Researcher: The target is an Arc family DNA-binding protein from Vibrionaceae: MSRDIAPFGLRMQSELKEKLEAIAKENKRSLNAEITSRLESTVSQVDELFISAEEAKLLAIESQGRIKERILKKTFRDILMGIEKGLDRVFVDLDDFNLDEMDDPTIDELLAPTEEKLKELGYDFEPNDVSFCIKLIR

The starting antibody Fv, numbered sequentially along each chain, is: VH: EVQLVQSGAEVKKPGESLKISCKGSGYFNKLTLFGWVRQMPGKGLEWMGIIRPSNGVIRYSPSFQGQVTISADKSITTAYLQWSSLKASDTAMYYCARQFYIWGLQYWGQGTLVTVSS VL: DIVMTQTPLSSPVTLGQPASISCRSSQSLLASSGRTHLSWLQQRPGQPPRLLIYDVSYRLSGVPDRFSGSGAGTDFTLKISRVEAEDVGVYYCMQNVQVPYTFGGGTKVEIK

Predicted starting complex, target first:
């Protein structure tokens, strides 16, 4: 916990601080957590080879959470682009997520937040393998 | 606009081999799954198995394991169901369907009637 | 294998009256995602099956709102609020939680 550690002062330009604050808010964590996470990623490369099975499990769970968010953002970004292009429907392309390398329960978990959000917001969509066909007009 | 078109009806004798096809058109991707469903005359639906053409992964229902072969040709988005030696009890309607990982079967072919009689 | 049991086997209904079809699974259909993968299919005479409802209660595009699905765990219901002539056919529930995927035995809806 960061409160078990004595604070120290760090000077940064206001523009950088504002950017990090916006990113931390988007990631739903404190400025301290955002900065610490970024610094840890730059200094831990050698130690990443020798992580415990328990640490690996926790990192895997966190990575799946990030994939869920990325799929959600990709889906709604593609919807907005389709609206701008005047499309009747949008086919969301999820190929970059390598879902074909995962088992069906994992695919189900990764897609569930996006499908629930589409339902919550009232979108008429057709589920297919890893893609959504979002019907905007017809 | 996803369409599944199956090969035509077949009349066969016991002991003969048979391969029927299901050609997909419209939007497809590397996670596309083709499923096969049997409906015996006057009976309900039976899930036979699935194939993902992009990587060749197949899952059979235990009731059909060793009884049929499911295969695919991804270059023409076509799935196949085949028997090495037909039995009279294989007389049925065979549907292909596009299987969405663990969702329901959204798109269906028109069916292929297979009649096996001496 | 998850056994799916449908009742009734036949449901003769007067036009404009409701119909209700029950489906019971031998084990829970709740997936680790928190979703319940229970589907309802309609097969009109001489036609291939057609998906009506997925994940218990969600209608596909083009399915009339007189069709509604409900249930949880092992007990599920399809309701048709006012049966029309075009609703004649056999209705199947299906689970997509684990392989082998399995269907109920079917319920024939007909006009009396």
């Amino acid at each position: 916990m960061s409160r078990d550690i004595a604070p120290f002062g760090l000077r940064m330009q206001s523009e950088l601080k504002e950017k990090l604050e916006a990113i931390a808010k988007e990631n739903k964590r404190s400025l301290n957590a955002e900065i610490t996470s970024r610094l840890e990623s730059t200094v831990s490369q050698v130690d990443e080879l020798f992580i415990s099975a328990e640490e690996a499990k926790l990192l895997a769970i966190e990575s799946q959470g990030r994939i869920k968010e990325r799929i959600l953002k990709k889906t709604f970004r593609d919807i907005l682009m389709g609206i701008e292009k005047g499309l009747d429907r949008v086919f969301v392309d999820l190929d970059d997520f390598n879902l074909d390398e995962m088992d069906d329960p994992t695919i189900d978990e990764l897609l569930a937040p996006t499908e629930e959000k589409l339902k919550e917001l009232g979108y008429d969509f057709e589920p297919n393998d890893v893609s959504f066909c979002i019907k905007l007009i017809r | 606009e996803v369409q599944l078109v199956q090969s035509g009806a077949e009349v066969k004798k016991p002991g003969e081999s048979l391969k029927i096809s299901c050609k997909g058109s419209g939007y497809f991707n590397k996670l596309t799954l083709f499923g096969w469903v049997r409906q015996m005359p006057g009976k309900g639906l039976e899930w036979m198995g699935i194939i993902r053409p992009s990587n060749g992964v197949i899952r059979y229902s235990p009731s059909f394991q060793g009884q049929v072969t499911i295969s695919a040709d991804k270059s023409i988005t076509t799935a196949y169901l085949q028997w090495s030696s037909l039995k009279a009890s294989d007389t049925a309607m065979y549907y292909c369907a596009r299987q969405f990982y663990i969702w329901g079967l959204q798109y269906w072919g028109q069916g292929t009637l297979v009649t096996v009689s001496s | 294998d998850i056994v799916m049991t449908q009742t009734p086997l036949s449901s003769p209904v007067t036009l404009g009256q409701p119909a209700s079809i029950s489906c019971r699974s031998s084990q829970s259909l709740l997936a680790s995602s928190g979703r319940t993968h229970l589907s309802w299919l309609q097969q009109r005479p001489g036609q291939p099956p057609r998906l009506l409802i997925y994940d218990v209660s969600y209608r596909l595009s083009g399915v009339p709102d007189r069709f509604s699905g409900s249930g949880a765990g092992t007990d599920f219901t399809l309701k048709i609020s006012r049966v029309e002539a075009e609703d004649v056919g056999v209705y199947y529930c299906m689970q997509n939680v684990q392989v082998p995927y399995t269907f109920g035995g079917g319920t024939k809806v007909e006009i009396k």

Modeller: Every structure and outcome here is a computed prediction, and none has been confirmed by experiment.

Researcher: The first design combines heavy Tyr27 to Phe and heavy Phe100 to His. The tyrosine rests on target Phe91, the phenylalanine on target Pro127, Asn128 and Asp129. How does it fare?

Modeller: It comes out behind the start in the prediction, with no reliable placement. Histidine may cover the proline less well, but either mutation could be responsible.

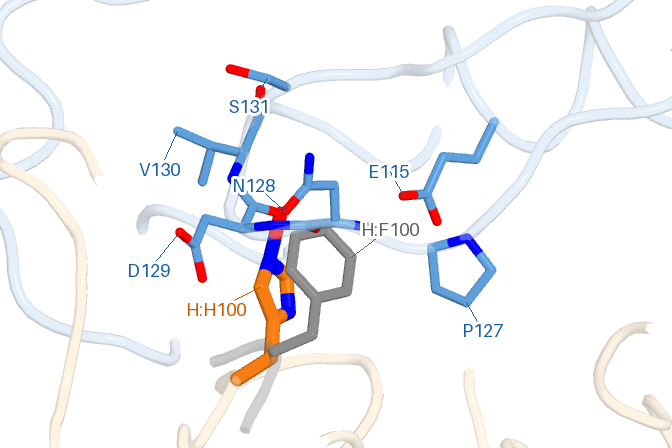
Heavy Phe100 to His, with the old side chain gray, the new one orange, and target residues including Pro127 and Asp129 blue. Each close-up shows one of several predicted models, with close polar atoms joined by dashes; the description keeps to bonds found in a majority of the models.

Researcher: What about heavy Phe100 to Tyr alone, on that same patch?

Modeller: It is predicted to be neutral, so the start remains the running best. The ring still covers target Pro127, and hydrogen bonds form to target Glu115 and the Asp129 backbone, perhaps only repaying the cost of displacing water.

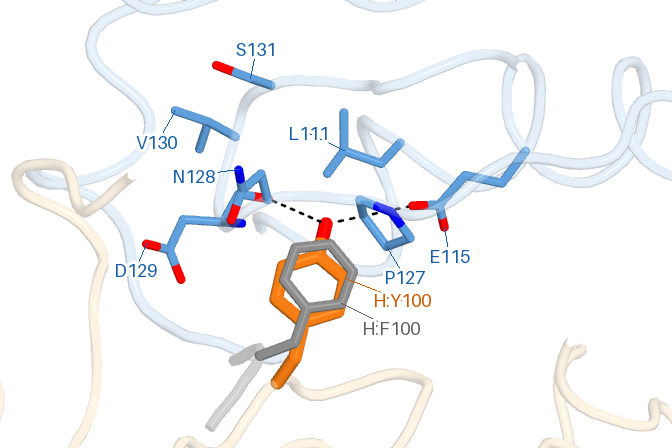
Heavy Phe100 to Tyr near target Glu115, Pro127 and Asp129.

Researcher: Light Arg35 forms salt bridges with target Asp108 and Glu115. What does light Arg35 to Asn do?

Modeller: The design is less likely to bind, by the model. Its pose is uncertain, but a short, neutral amide presumably cannot replace those bridges.

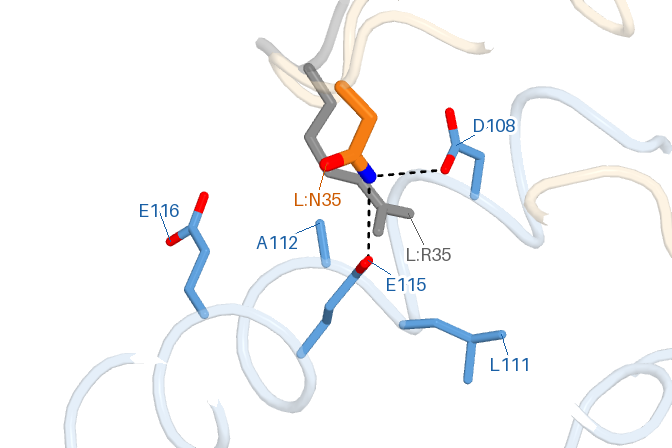
Light Arg35 to Asn near target Asp108 and Glu115.

Researcher: Next are heavy Asn55 to Asp and heavy Tyr101 to Arg. The asparagine grazes target Asp100, while the tyrosine lies against target Asp104, Ile107, Asp108 and Leu111.

Modeller: The pair comes out far behind in the prediction, without a dependable pose. Taking a ring off the hydrophobic isoleucine and leucine is a plausible cause, though this design cannot separate the mutations.

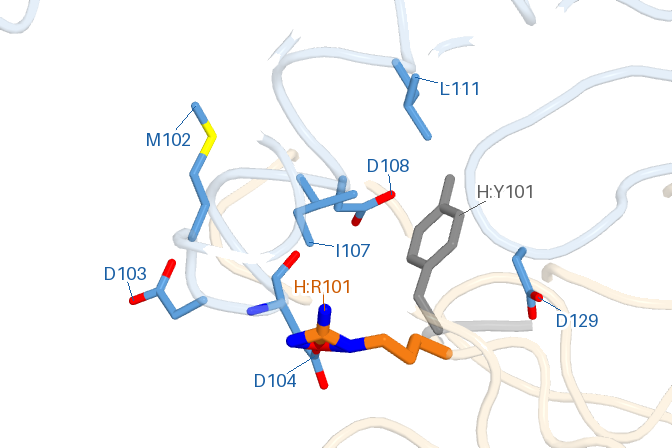
Heavy Tyr101 to Arg near target Ile107 and Leu111.

Researcher: And light Arg35 to Glu with light Ser61 to Trp? The arginine pairs with target acids, and the serine hydrogen-bonds to target Asp124 and Lys135.

Modeller: That is predicted to be strongly deleterious, and no clear arrangement emerges. Glutamate probably repels those acids, and tryptophan may crowd a small polar site.

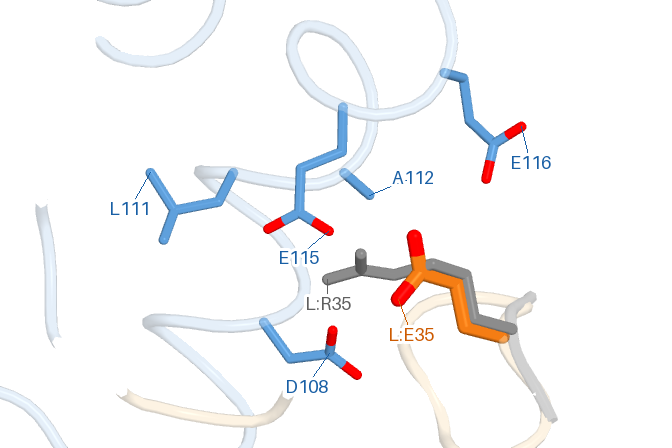
Light Arg35 to Glu, laid onto the earlier design's pose, near target Asp108 and Glu115.

Researcher: What of heavy Asn29 to Met with light Ala31 to His? The asparagine skims the target loop around Asp129, and the alanine just reaches target Asp108.

Modeller: By the model, binding is much less likely. No trustworthy pose results, and such faint original contacts do not explain the drop.

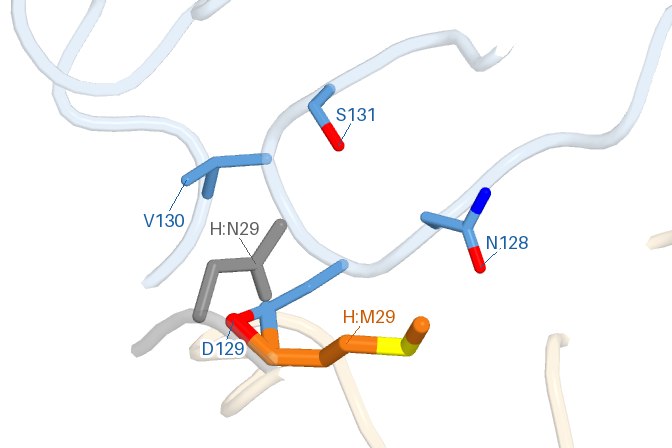
Heavy Asn29 to Met near target Asn128 through Ser131.

Researcher: Suppose heavy Phe100 to His, over target Pro127, accompanies light Arg35 to Lys, at the bridges to target Asp108 and Glu115.

Modeller: The prediction puts that far behind and leaves the placement unresolved. Lysine keeps the charge but may lack arginine's ability to span both acids, although the histidine could also contribute.

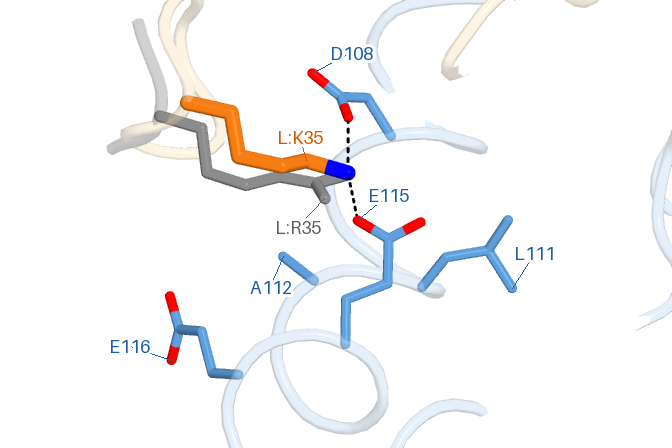
Light Arg35 to Lys near target Asp108 and Glu115.

Researcher: How does heavy Asn29 to Asp do alone, at the edge of the target's Asp129 loop?

Modeller: It comes out level in the prediction and is not kept. The aspartate hydrogen-bonds to the target Val130 backbone, but repulsion from target Asp129 may cancel the gain.

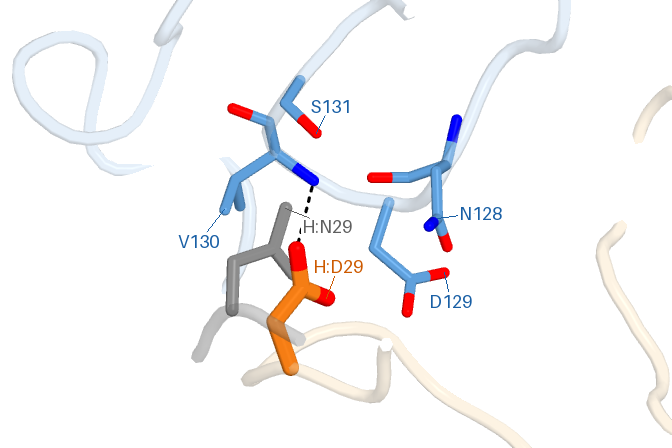
Heavy Asn29 to Asp near target Asp129 and Val130.

Researcher: Now take heavy Leu33 to Lys and heavy Ile102 to Leu. The old leucine has no lasting target contact, and the isoleucine sits against target Asp108.

Modeller: Together they are predicted to be beneficial, and this becomes the running best. Heavy Lys33 forms a salt bridge with target Asp104, and heavy Leu102 touches target Asp104 and Asp108. Charge pairing and a closer fit could both help.

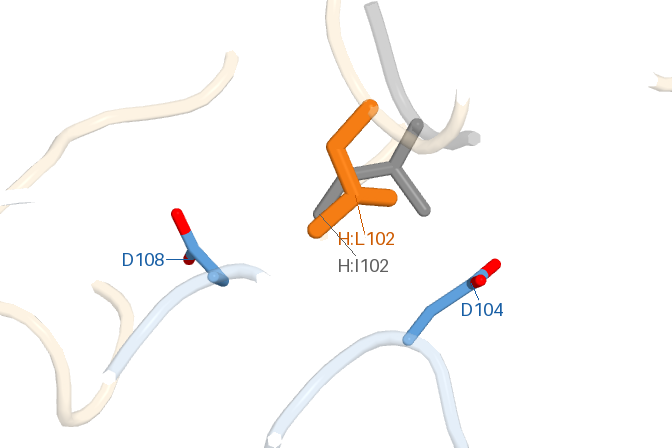
Heavy Ile102 to Leu near target Asp104 and Asp108.

Researcher: On that background, what about heavy Phe28 to Trp with light Ser33 to Lys? The phenylalanine makes no consistent contact, while the serine hydrogen-bonds to target Asp108 and touches target Glu109.

Modeller: The design is far less likely to bind, by the model, and has no settled pose. Lysine may be too long despite its suitable charge, or tryptophan may disturb its own loop.

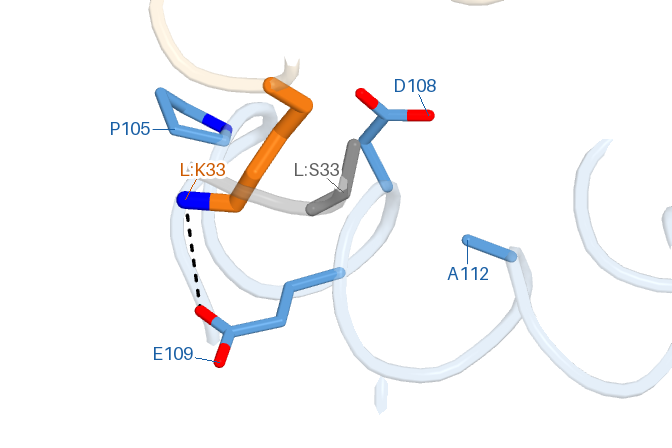
Light Ser33 to Lys near target Asp108 and Glu109.

Researcher: And heavy Asn55 to Asp by itself, where the asparagine grazes target Asp100?

Modeller: It comes out ahead in the prediction and is carried forward. The aspartate has no stable target partner, and heavy Arg52 loses its bridge to target Asp104, but the backbones of heavy Asn29, Lys30 and Leu31 gain hydrogen bonds to target Asp129. The benefit seems indirect, perhaps from a small shift in docking.

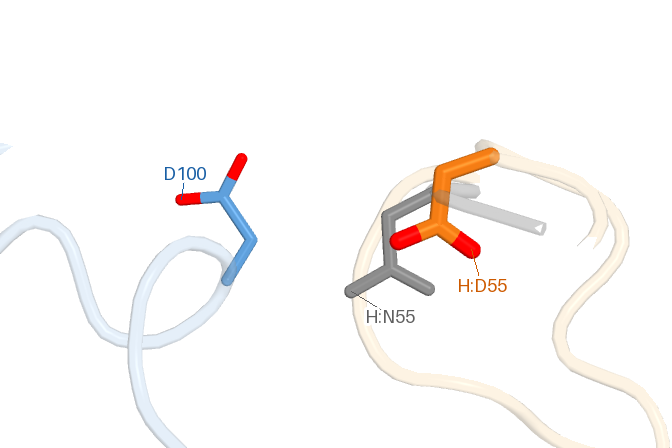
Heavy Asn55 to Asp near target Asp100.

Researcher: What does heavy Tyr101 to Arg do alone? The tyrosine now contacts target Asp104, Ile107, Leu111 and Pro127, and hydrogen-bonds to target Glu115.

Modeller: It is predicted to be strongly deleterious. Arginine still touches target Ile107 and Leu111 and bridges to target Glu115, but heavy Asn29 and Lys30 lose their backbone bonds to target Asp129. Charge apparently cannot substitute for the ring's fit.

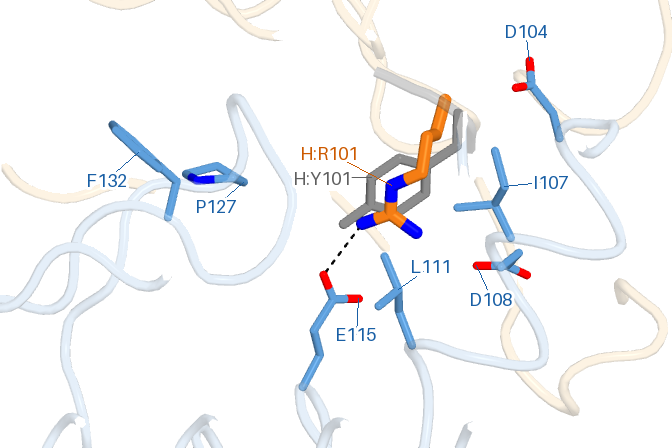
Heavy Tyr101 to Arg near target Ile107, Leu111 and Glu115.

Researcher: Heavy Asn29 bonds to target Asp129 through its backbone. What happens with heavy Asn29 to Ser?

Modeller: That falls behind in the prediction. Serine still touches target Asp129, but heavy Leu31 and Thr32 lose their backbone bonds to it, suggesting that this side chain influences how the loop sits.

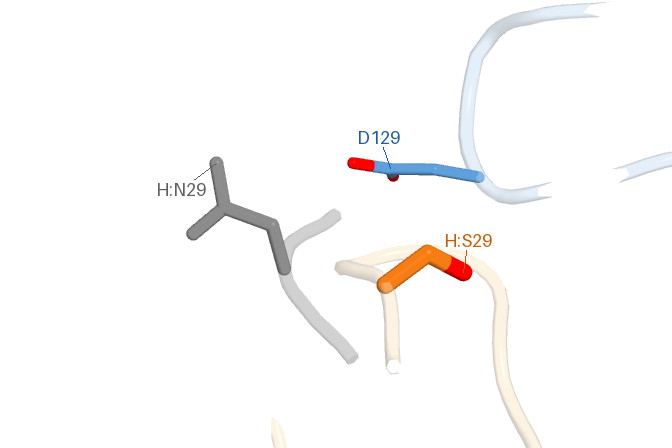
Heavy Asn29 to Ser near target Asp129.

Researcher: Consider heavy Phe100 to Met with light Ser33 to Tyr, replacing the ring on target Pro127 and the serine bonded to target Asp108.

Modeller: Binding becomes much less likely, by the model, with no convincing pose. Losing a flat ring, crowding the serine's site, or both could account for it.

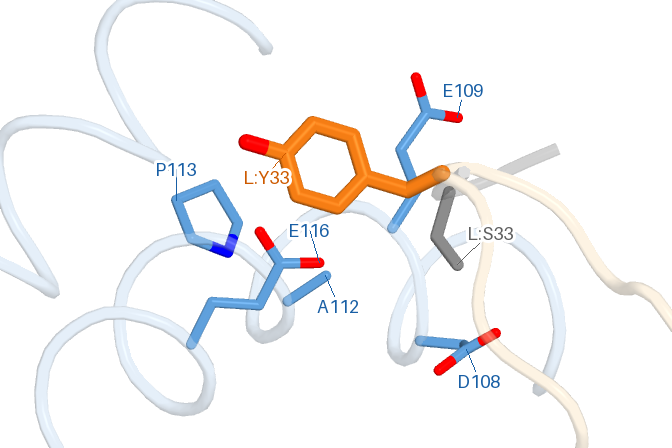
Light Ser33 to Tyr near target Asp108 and Glu109.

Researcher: How about heavy Asn29 to Tyr with light Tyr54 to Ile? The asparagine has its backbone bond to target Asp129, and the framework tyrosine leans on target Lys119.

Modeller: The pair is predicted to be beneficial and becomes the running best. Heavy Tyr29 lies against target Asp129, while light Ile54 has no persistent target contact. The new ring may support the loop, but neither mutation can be credited alone.

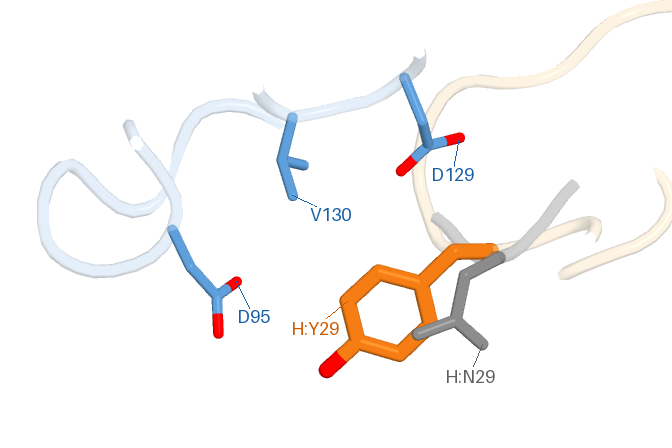
Heavy Asn29 to Tyr near target Asp95, Asp129 and Val130.

Researcher: And heavy Tyr101 to Leu with heavy Leu102 to Ile? The tyrosine spans target Asp104, Ile107, Leu111, Glu115 and Pro127, and the leucine meets target Asp104 and Asp108.

Modeller: This comes out far behind in the prediction. Heavy Leu101 reaches only target Asp104 and Ile107, and heavy Ile102 merely brushes target Asp108 and Glu115. Thinner packing at either position is a likely reason.

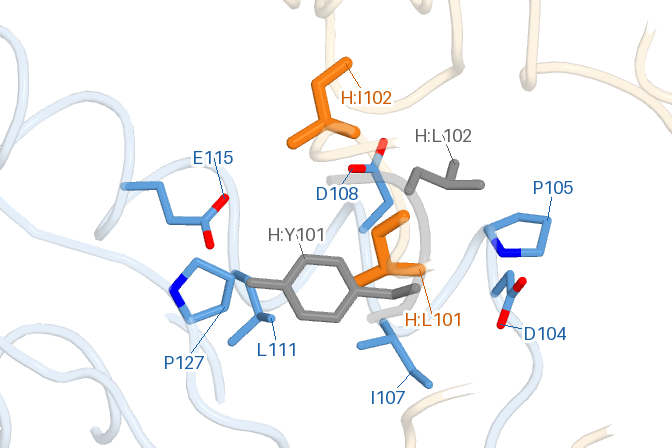
Heavy Tyr101 to Leu and heavy Leu102 to Ile near target Asp104, Ile107 and Asp108.

Researcher: Which design is best overall?

Modeller: The one carrying heavy Asn29 to Tyr, Leu33 to Lys, Asn55 to Asp and Ile102 to Leu, plus light Tyr54 to Ile. It comes out far ahead of the start in the prediction, with a confidently modelled interface: VH: EVQLVQSGAEVKKPGESLKISCKGSGYFYKLTKFGWVRQMPGKGLEWMGIIRPSDGVIRYSPSFQGQVTISADKSITTAYLQWSSLKASDTAMYYCARQFYLWGLQYWGQGTLVTVSS VL: DIVMTQTPLSSPVTLGQPASISCRSSQSLLASSGRTHLSWLQQRPGQPPRLLIIDVSYRLSGVPDRFSGSGAGTDFTLKISRVEAEDVGVYYCMQNVQVPYTFGGGTKVEIK

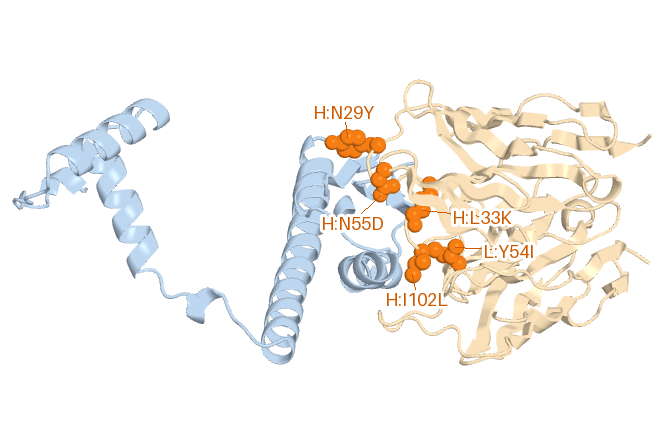
The whole final complex, target pale blue and binder pale orange, with side chains that differ from the start as orange spheres.

Researcher: What does this target want from a binder?

Modeller: The predictions favor aromatic rings on the hydrophobic parts of a largely acidic surface: tyrosine at heavy 101 over target Ile107 and Leu111, and phenylalanine or tyrosine at heavy 100 over target Pro127.

Around those rings, they favor well-placed partners for the acids. Light Arg35 bridges target Asp108, Glu115 and Glu116, the small light Ser33 bonds to target Asp108, and the backbone of heavy 30 to 32 holds target Asp129. Heavy Lys33 and Leu102 are favored together near target Asp104, as are heavy Tyr29 with light Ile54, and heavy Asp55 on its own.

They argue against serine at heavy 29, replacing light Arg35 or heavy Tyr101 and, less certainly, enlarging light Ser33. Even on this acidic target, added positive charge appears useful only where the side chain also fits.